# Minibinder swaps against an Aquimonas Hpt domain-containing protein

The target was an Hpt domain-containing protein from Aquimonas.

Target sequence: MSIDGFDSLLALYRLALKDKRLKLRRYMASIREAASNEAAEADVTELRGMLHKMAGSAGAYGFPEVSDKARAIERQWIAWIKSPAEARRPVQALCAELLTPTLELLVLIDKAIAAASQATEEQEDP

Starting minibinder: SEAIRRYNRIYRELNPNPEDSPAITKAKLMELAEALGVPVDPDASLSDVIQRLKDWLKEQLRRQ

A model of the two together, with the target as the first chain:
């Protein structure tokens, strides 16, 4: 991969991380406010998918802490999804347990955004 | 490649900025896609526009 091509992908990845950061906050709020496990299922499914993609791409771009944290949180949501509906714990309880790890993930995302911006700026100097 | 250099020139001119709102970011990336001839649904989400441009970049890199 050429340096120009990787820099282009990295710059676009930075924008993708900003979008995912916003969506992560919104999914957590929506799940916390859900009236029932059934009402939360679509948002949980979407959040799990987003965490899965985030873990894969973060590893590829050299952000293993983002990747590892996203994967750890994803595993908890996978376990909830795989539980039979009648045996599932209240989604609000899991959401509350995952609040601190999710806030930690948001900090790691901010660090990755900053690192990606700095790398592209360093390529400008002749 | 010339395609990637053209992408980079237009991207730099549009200057997607960390302080841009999601709506402004989407508008800039839609303009980039239009200039490159990359088809994107006008109703696509920001995340869809980003994914389409990522896929286009990856395809250009494979052709090198």
């Amino acid at each position: 991969m050429s340096i120009d091509g990787f820099d282009s992908l990295l710059a676009l990845y930075r924008l993708a991380l900003k979008d995912k950061r916003l969506k992560l906050r919104r999914y957590m709020a929506s799940i916390r406010e859900a009236a029932s496990n059934e009402a939360a299922e679509a948002d949980v499914t979407e959040l799990r998918g987003m965490l899965h993609k985030m873990a894969g791409s973060a590893g590829a771009y050299g952000f293993p802490e983002v990747s590892d944290k996203a994967r750890a949180i994803e595993r908890q949501w996978i376990a909830w999804i795989k539980s039979p509906a009648e045996a599932r714990r209240p989604v609000q309880a899991l959401c509350a347990e995952l609040l601190t790890p999710t806030l930690e993930l948001l900090v790691l995302i901010d660090k990755a955004i900053a690192a990606a911006s700095q790398a592209t700026e360093e390529q400008e100097d002749p | 490649s010339e395609a990637i250099r053209r992408y980079n020139r237009i991207y730099r001119e549009l200057n997607p900025n960390p302080e841009d709102s999601p709506a402004i970011t989407k508008a800039k990336l839609m303009e980039l896609a239009e200039a490159l001839g990359v088809p994107v649904d006008p109703d696509a989400s920001l995340s869809d526009v980003i994914q389409r441009l990522k896929d286009w970049l990856k395809e250009q890199l494979r052709r090198q």

All structures and binding outcomes here were computed, and none was tested by experiment.

## Step 1: Leu46 to lysine

Lysine went in place of Leu46, which lay on the binder's third helix against the target's Asp19. This yielded a binder predicted to grip far less firmly than the incumbent (the best design so far, here the starting one), and the swap was dropped. No reliable binding arrangement emerged. Lysine might have paired with the aspartate, but leucine's nonpolar bulk apparently mattered more.

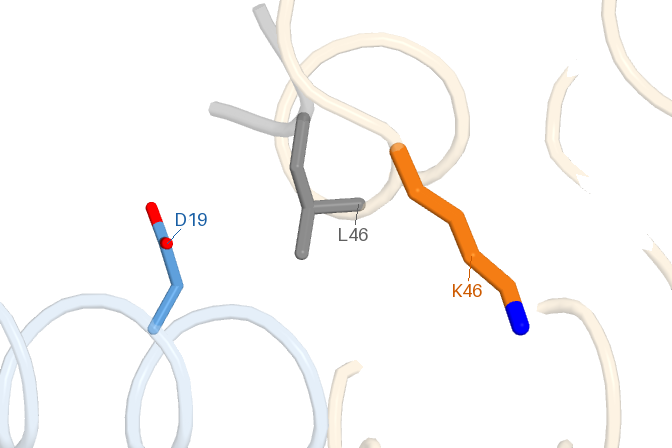
Lysine in place of Leu46, overlaid on the earlier pose near target Asp19, with the old side chain gray, the new one orange and target residues blue. In every panel, a dashed line is a polar contact in that particular model; the discussion ignores those that don't recur across predictions.

## Step 2: Lys54 to glutamate

Glutamate went in place of Lys54, a third-helix residue that only grazed the target's Leu9 and Leu12. With the incumbent as the baseline, predicted affinity rose sharply, and this design took over.

Glu54 hydrogen-bonded to the target's Tyr61. The binder's Leu29 also gained contact with target Leu12, while its Ile4 lost target Asp4. A carboxylate readily accepts a hydrogen bond from a tyrosine hydroxyl, which probably helped anchor the helix.

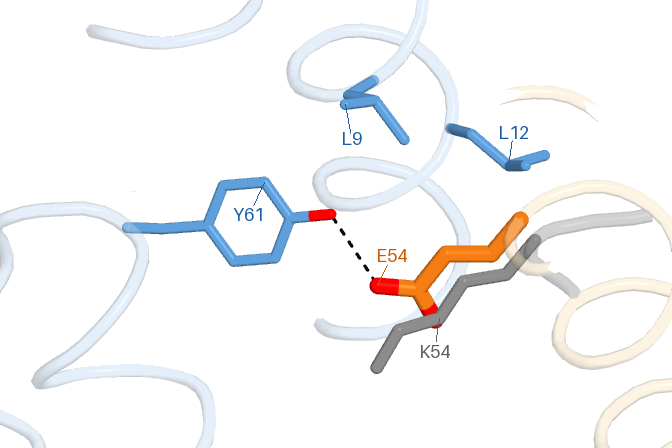
Glutamate in place of Lys54, with target Leu9, Leu12 and Tyr61.

## Step 3: Swaps to Tyr12, Ser20 and Gln50

The binder took tyrosine in place of Arg12, serine in place of Asp20 and glutamine in place of Ile50. Arg12 had brushed the target's tail, Asp20 had a backbone hydrogen bond to target Lys18, and Ile50 had nestled against target Leu12, Leu15 and Ala16.

The model suggested much lower affinity, so the incumbent stayed. The variant could not be placed with confidence. A polar amide on that hydrophobic patch was a plausible cause, though the swaps were not separated.

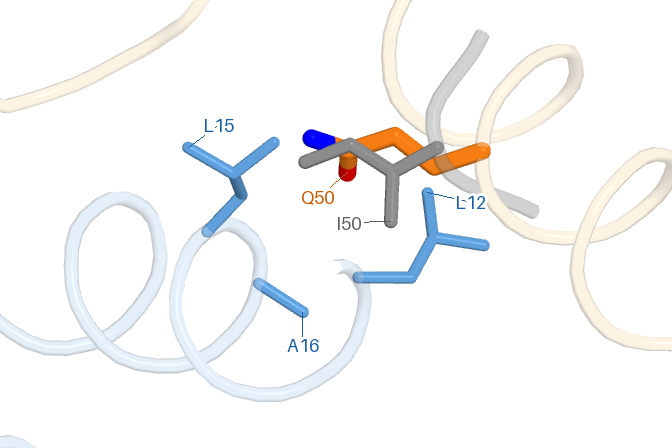
Glutamine in place of Ile50, with target Leu12, Leu15 and Ala16.

## Step 4: Glu19 to arginine

Arginine went in place of Glu19, a binder loop residue in marginal contact with the target's Lys18. The resulting binder was predicted to hold less firmly than the incumbent and was set aside. Arg19 also just skimmed Lys18, so the contacts explained little, although repulsion between the positive charges may have contributed.

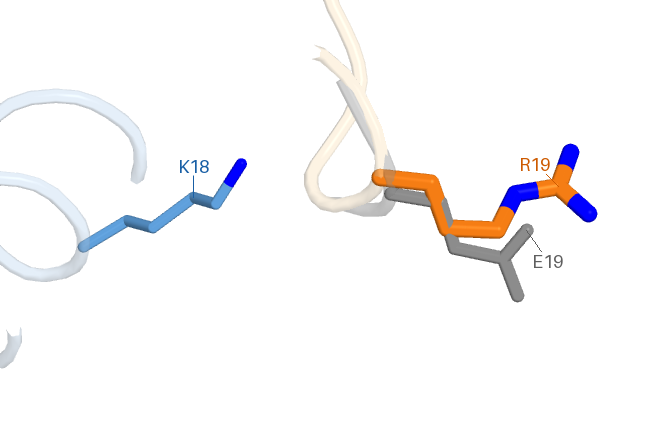
Arginine in place of Glu19, with target Lys18.

## Step 5: Swaps to Arg20, Phe53 and Arg54

Arginine went in place of both Asp20 and Glu54, and phenylalanine in place of Leu53. On the target, Asp20's backbone had bonded to Lys18, Glu54 had bonded to Tyr61, and Leu53 had lightly met Leu12.

Against the incumbent, computed affinity fell steeply, and none of these was kept. No dependable pose was found. Restoring a positive charge at binder position 54 may have undone the earlier gain, but the other swaps could also have hurt.

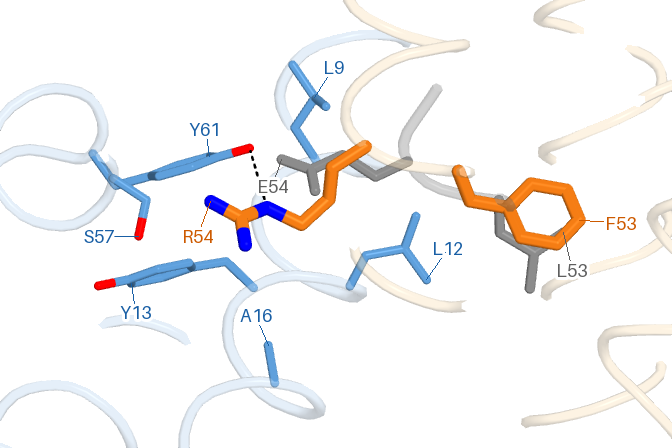
Arginine in place of Glu54 and phenylalanine in place of Leu53, with target Leu9, Leu12, Tyr13 and Tyr61 among those drawn.

## Step 6: Tyr7 to leucine

Leucine went in place of Tyr7, which rested on the target's Ser8 from the binder's first helix. The model put affinity far below the incumbent's, and tyrosine stayed. The binding arrangement became uncertain, suggesting that this position needed a broad, flat ring and that hydrophobicity alone was not enough.

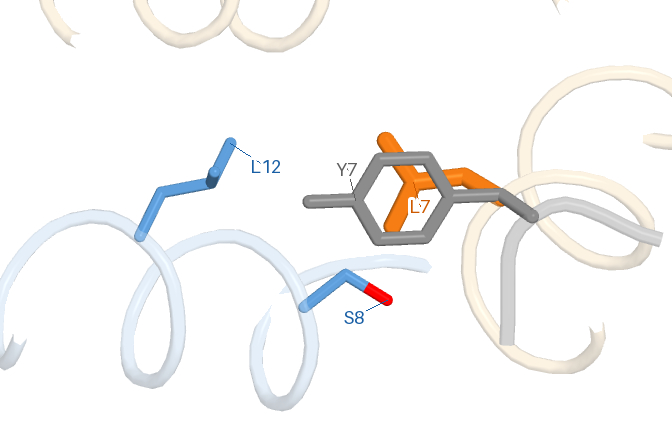
Leucine in place of Tyr7, with target Ser8 and Leu12.

## Step 7: Swaps to Met5, Thr7 and Met53

Methionine went in place of both Arg5 and Leu53, and threonine in place of Tyr7. Arg5 had no lasting target contact, Leu53 had grazed target Leu12, and Tyr7 had leaned on target Ser8.

This gave a binder with a far weaker predicted grip than the incumbent, and it was discarded. It had no trustworthy pose. Losing the aromatic ring again was a likely factor, though the methionines' effects were unknown.

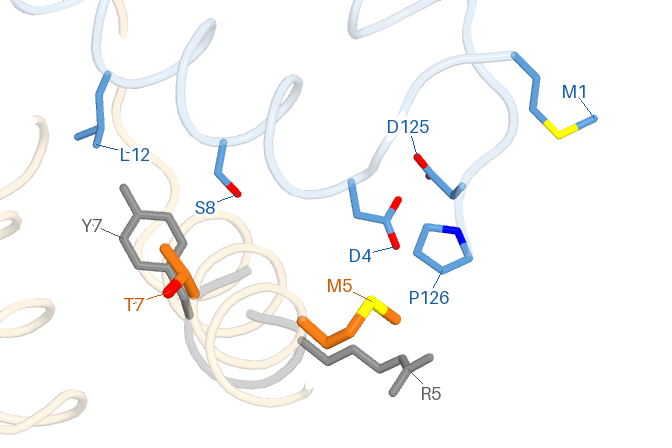
Threonine in place of Tyr7 and methionine in place of Arg5, with target Met1, Asp4, Ser8 and Leu12 among those drawn.

## Step 8: Swaps to Gly15, Ile16 and Gly19

In the binder's first loop, glycine went in place of both Asn15 and Glu19, and isoleucine in place of Pro16. Asn15 had no steady partner, Pro16 had touched target Leu15, and Glu19 had skimmed target Lys18.

Predicted affinity stayed about at the incumbent's level, and the swaps were not adopted. Ile16 kept the Leu15 contact, neither glycine engaged the target, and the binder's Tyr11 lost target Ala11. The loop seemed tolerant, perhaps because isoleucine supplied nonpolar surface much as proline had.

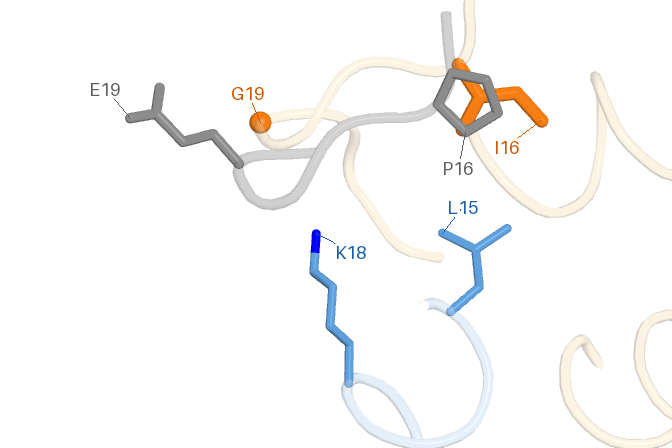
Isoleucine in place of Pro16 and glycine in place of Glu19, with target Leu15 and Lys18.

## Step 9: Swaps to Gly8, Ala18 and Lys29

The binder took glycine in place of Asn8, alanine in place of Pro18 and lysine in place of Leu29. Asn8 had hydrogen-bonded to target Ser8, and Pro18's backbone to target Lys18. Leu29, on the second helix, had met target Leu12 and Leu15.

The model indicated far lower affinity, and the incumbent remained. No convincing complex formed. A charge pressed against leucines would be costly, and glycine can loosen a helix, but neither was tested alone.

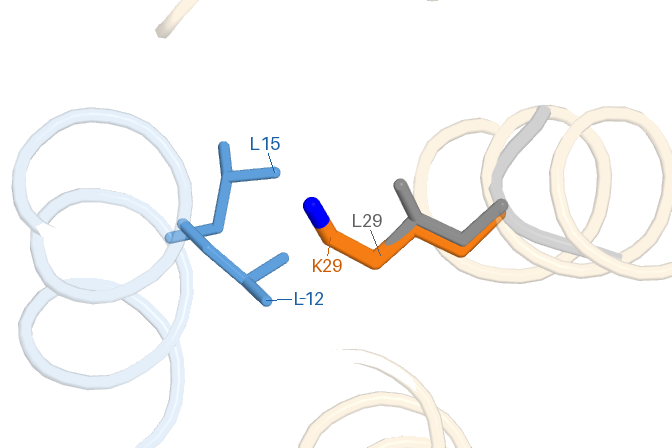
Lysine in place of Leu29, overlaid on the earlier pose with target Leu12 and Leu15.

## Step 10: Lys58 to tyrosine

Tyrosine went in place of Lys58, which lay against the target's Leu9 from the third helix. The variant was expected to grip much less firmly than the incumbent and was dropped. Its placement was unreliable, possibly because a rigid ring could not fit where the flexible lysine had.

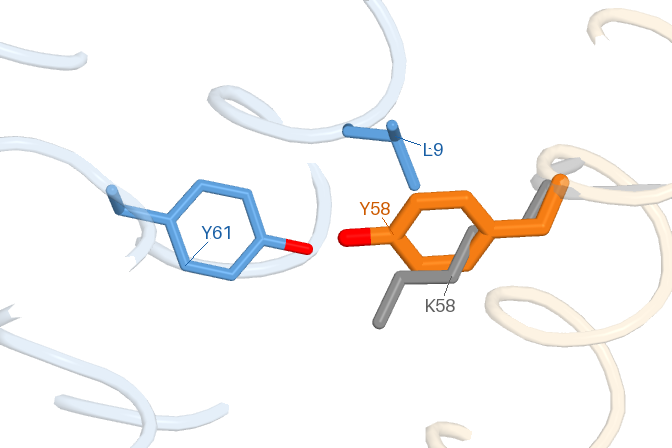
Tyrosine in place of Lys58, with target Leu9 and Tyr61.

## Step 11: Leu46 to glutamine

Glutamine went in place of Leu46, the binder residue beside target Asp19. Relative to the incumbent, modelled affinity dropped a long way, so leucine stayed.

Gln46 did hydrogen-bond to Asp19, but the binder's Pro16 lost target Leu15 and its Leu29 lost target Leu12. An exposed hydrogen bond, which competes with water, apparently could not repay that lost packing.

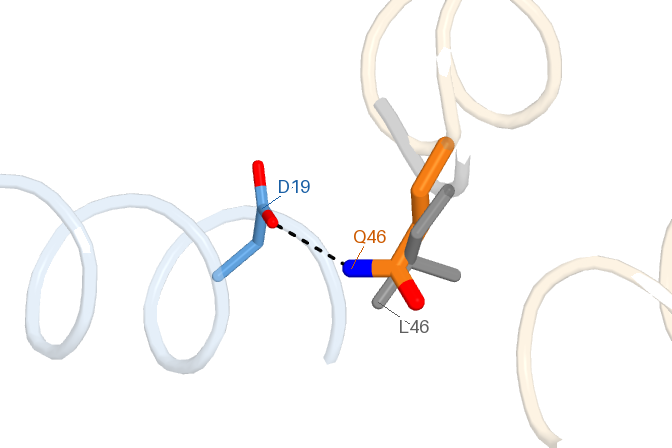
Glutamine in place of Leu46, with target Asp19.

## Step 12: Swaps to Gln8, Ser12 and Ile54

The binder took glutamine in place of Asn8, serine in place of Arg12 and isoleucine in place of Glu54. Asn8 and Glu54 had bonded to target Ser8 and Tyr61 respectively, while Arg12 had brushed the target's tail.

The model left affinity far lower than before, and the incumbent stood. The pose was unresolved. Isoleucine's side chain cannot hydrogen-bond to Tyr61, which offered one possible explanation.

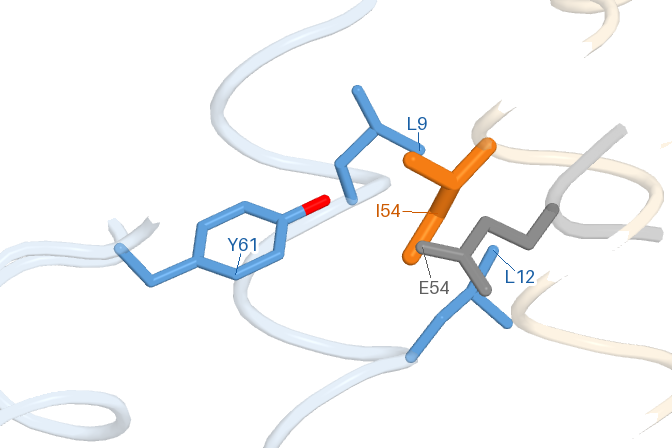
Isoleucine in place of Glu54, with target Leu9, Leu12 and Tyr61.

## Step 13: Swaps to Arg20, Val46 and Arg64

Arginine went in place of both Asp20 and Gln64, and valine in place of Leu46. Asp20's backbone had bonded to target Lys18, Leu46 had met target Asp19, and the terminal Gln64 had no stable contact.

The resulting binder had a much looser predicted hold than the incumbent and was not kept. No clear pose emerged. Valine is shorter than leucine and less suited to helices, though the added positive charges could equally have mattered.

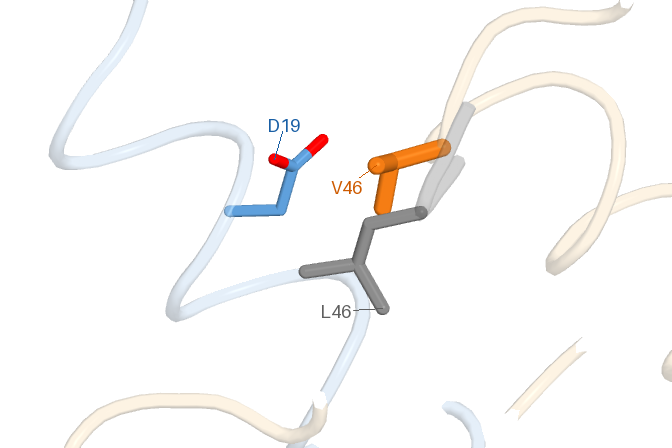
Valine in place of Leu46, with target Asp19.

## Step 14: Swaps to Asn12, Phe29 and Arg54

The binder took asparagine in place of Arg12, phenylalanine in place of Leu29 and arginine in place of Glu54. On the target, the old residues had respectively grazed the tail, touched Leu12 and Leu15, and bonded to Tyr61.

With the incumbent as the baseline, predicted affinity fell heavily, and the swaps were abandoned. The binder could not be positioned reliably. Charge reversal and crowding by phenylalanine were both possible causes.

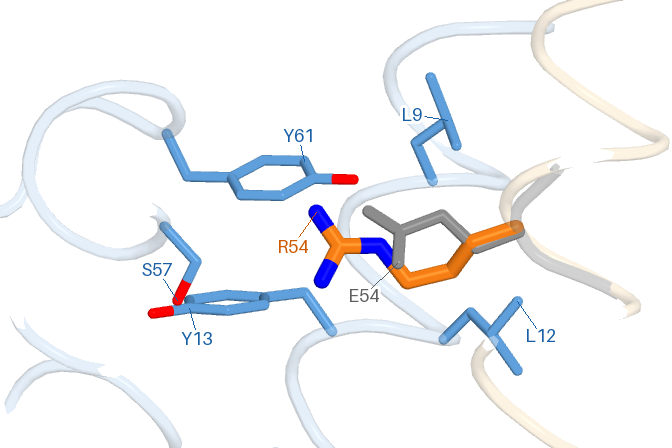
Arginine in place of Glu54, overlaid on the earlier pose with target Leu9, Leu12, Tyr13, Ser57 and Tyr61.

## Step 15: Swaps to Gln8, Asn16 and Val54

The binder took glutamine in place of Asn8, asparagine in place of Pro16 and valine in place of Glu54. Their target partners had been Ser8, Leu15 and Tyr61, in that order.

The model suggested much weaker binding, leaving the incumbent unchanged. Again there was no credible pose. This fitted a need for glutamate at binder position 54, without proving it, since the other swaps also altered contacting residues.

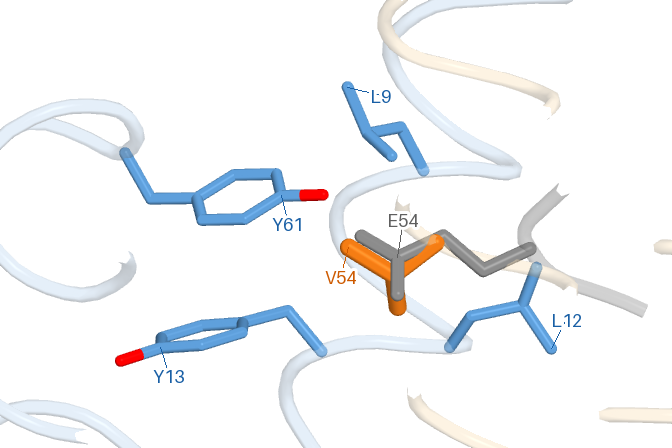
Valine in place of Glu54, with target Leu9, Leu12, Tyr13 and Tyr61.

## Step 16: Swaps to Phe7, Pro8 and Asn58

The binder took phenylalanine in place of Tyr7, proline in place of Asn8 and asparagine in place of Lys58. Tyr7 had rested on target Ser8, Asn8 had hydrogen-bonded to it, and Lys58 had touched target Leu9.

This yielded a binder predicted to grip more firmly than the incumbent, which it replaced. The pose shifted. On the target, Phe7 covered Ser8, Leu9 and Leu12, Pro8 sat against Gly5, and Asn58 hydrogen-bonded to Tyr61. The binder's Ile4 moved from target Gly5 to Met1, its Tyr11 traded target Leu15 for Ser8 and Leu12, and its Pro16 lost Leu15.

A ring without a hydroxyl may have settled more easily among the leucines, and the target's glycine would have left room for proline. No single swap could be credited.

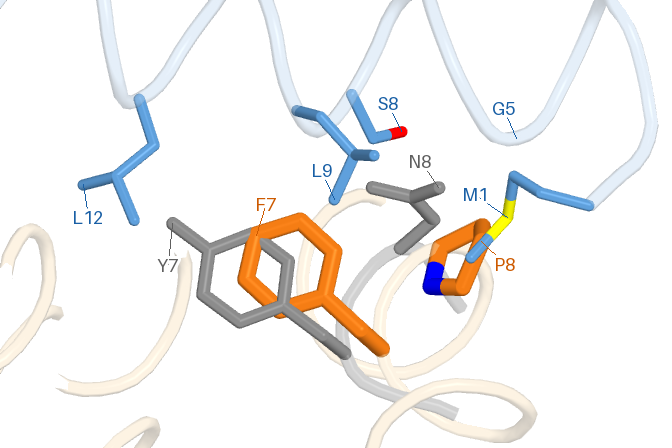
Phenylalanine in place of Tyr7 and proline in place of Asn8, with the old binder overlaid on the new pose near target Met1, Gly5, Ser8, Leu9 and Leu12.

## The resulting design

The design from step 16 was the best overall. It carried Phe7, Pro8, Glu54 and Asn58, and had a confidently modelled interface and far stronger predicted binding than the start.

Final minibinder: SEAIRRFPRIYRELNPNPEDSPAITKAKLMELAEALGVPVDPDASLSDVIQRLEDWLNEQLRRQ

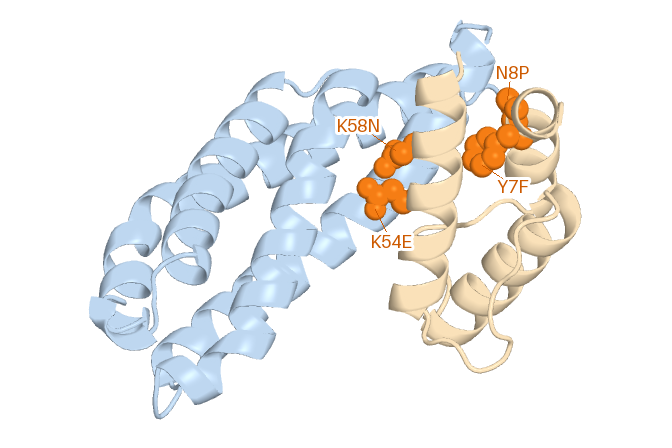
The final complex, with the target pale blue, the binder pale orange and side chains that differ from the start as orange spheres.

## What the target wanted from a binder

The predictions favored nonpolar cover for the target's helical face around Leu9, Leu12, Leu15 and Ala16. The binder supplied it with aromatic Phe7 and Tyr11 on its first helix and aliphatic Ile50, Leu53 and Leu57 on its third. At the edges, its Ile4 met target Met1, its compact Pro8 met Gly5, and its Leu57 and Leu61 met Tyr61.

They also favored matched polar partners around that patch. Glutamate at binder position 54 gave the only gain traced to a single swap. In the final pose it formed a salt bridge with target Lys20 and lay against Tyr13 and Ala16, while binder Asn58 held the hydrogen bond to Tyr61. Binder Asp55 paired with target Lys53, and binder Ser47 bonded to target Asp19 and Lys23.

Single swaps argued against leucine at binder position 7, arginine at 19, tyrosine at 58, and lysine or glutamine at 46, though all were tested before the pose shifted. Combined swaps gave weaker grounds for avoiding polar residues at 29 and 50, and positive or purely hydrophobic ones at 54.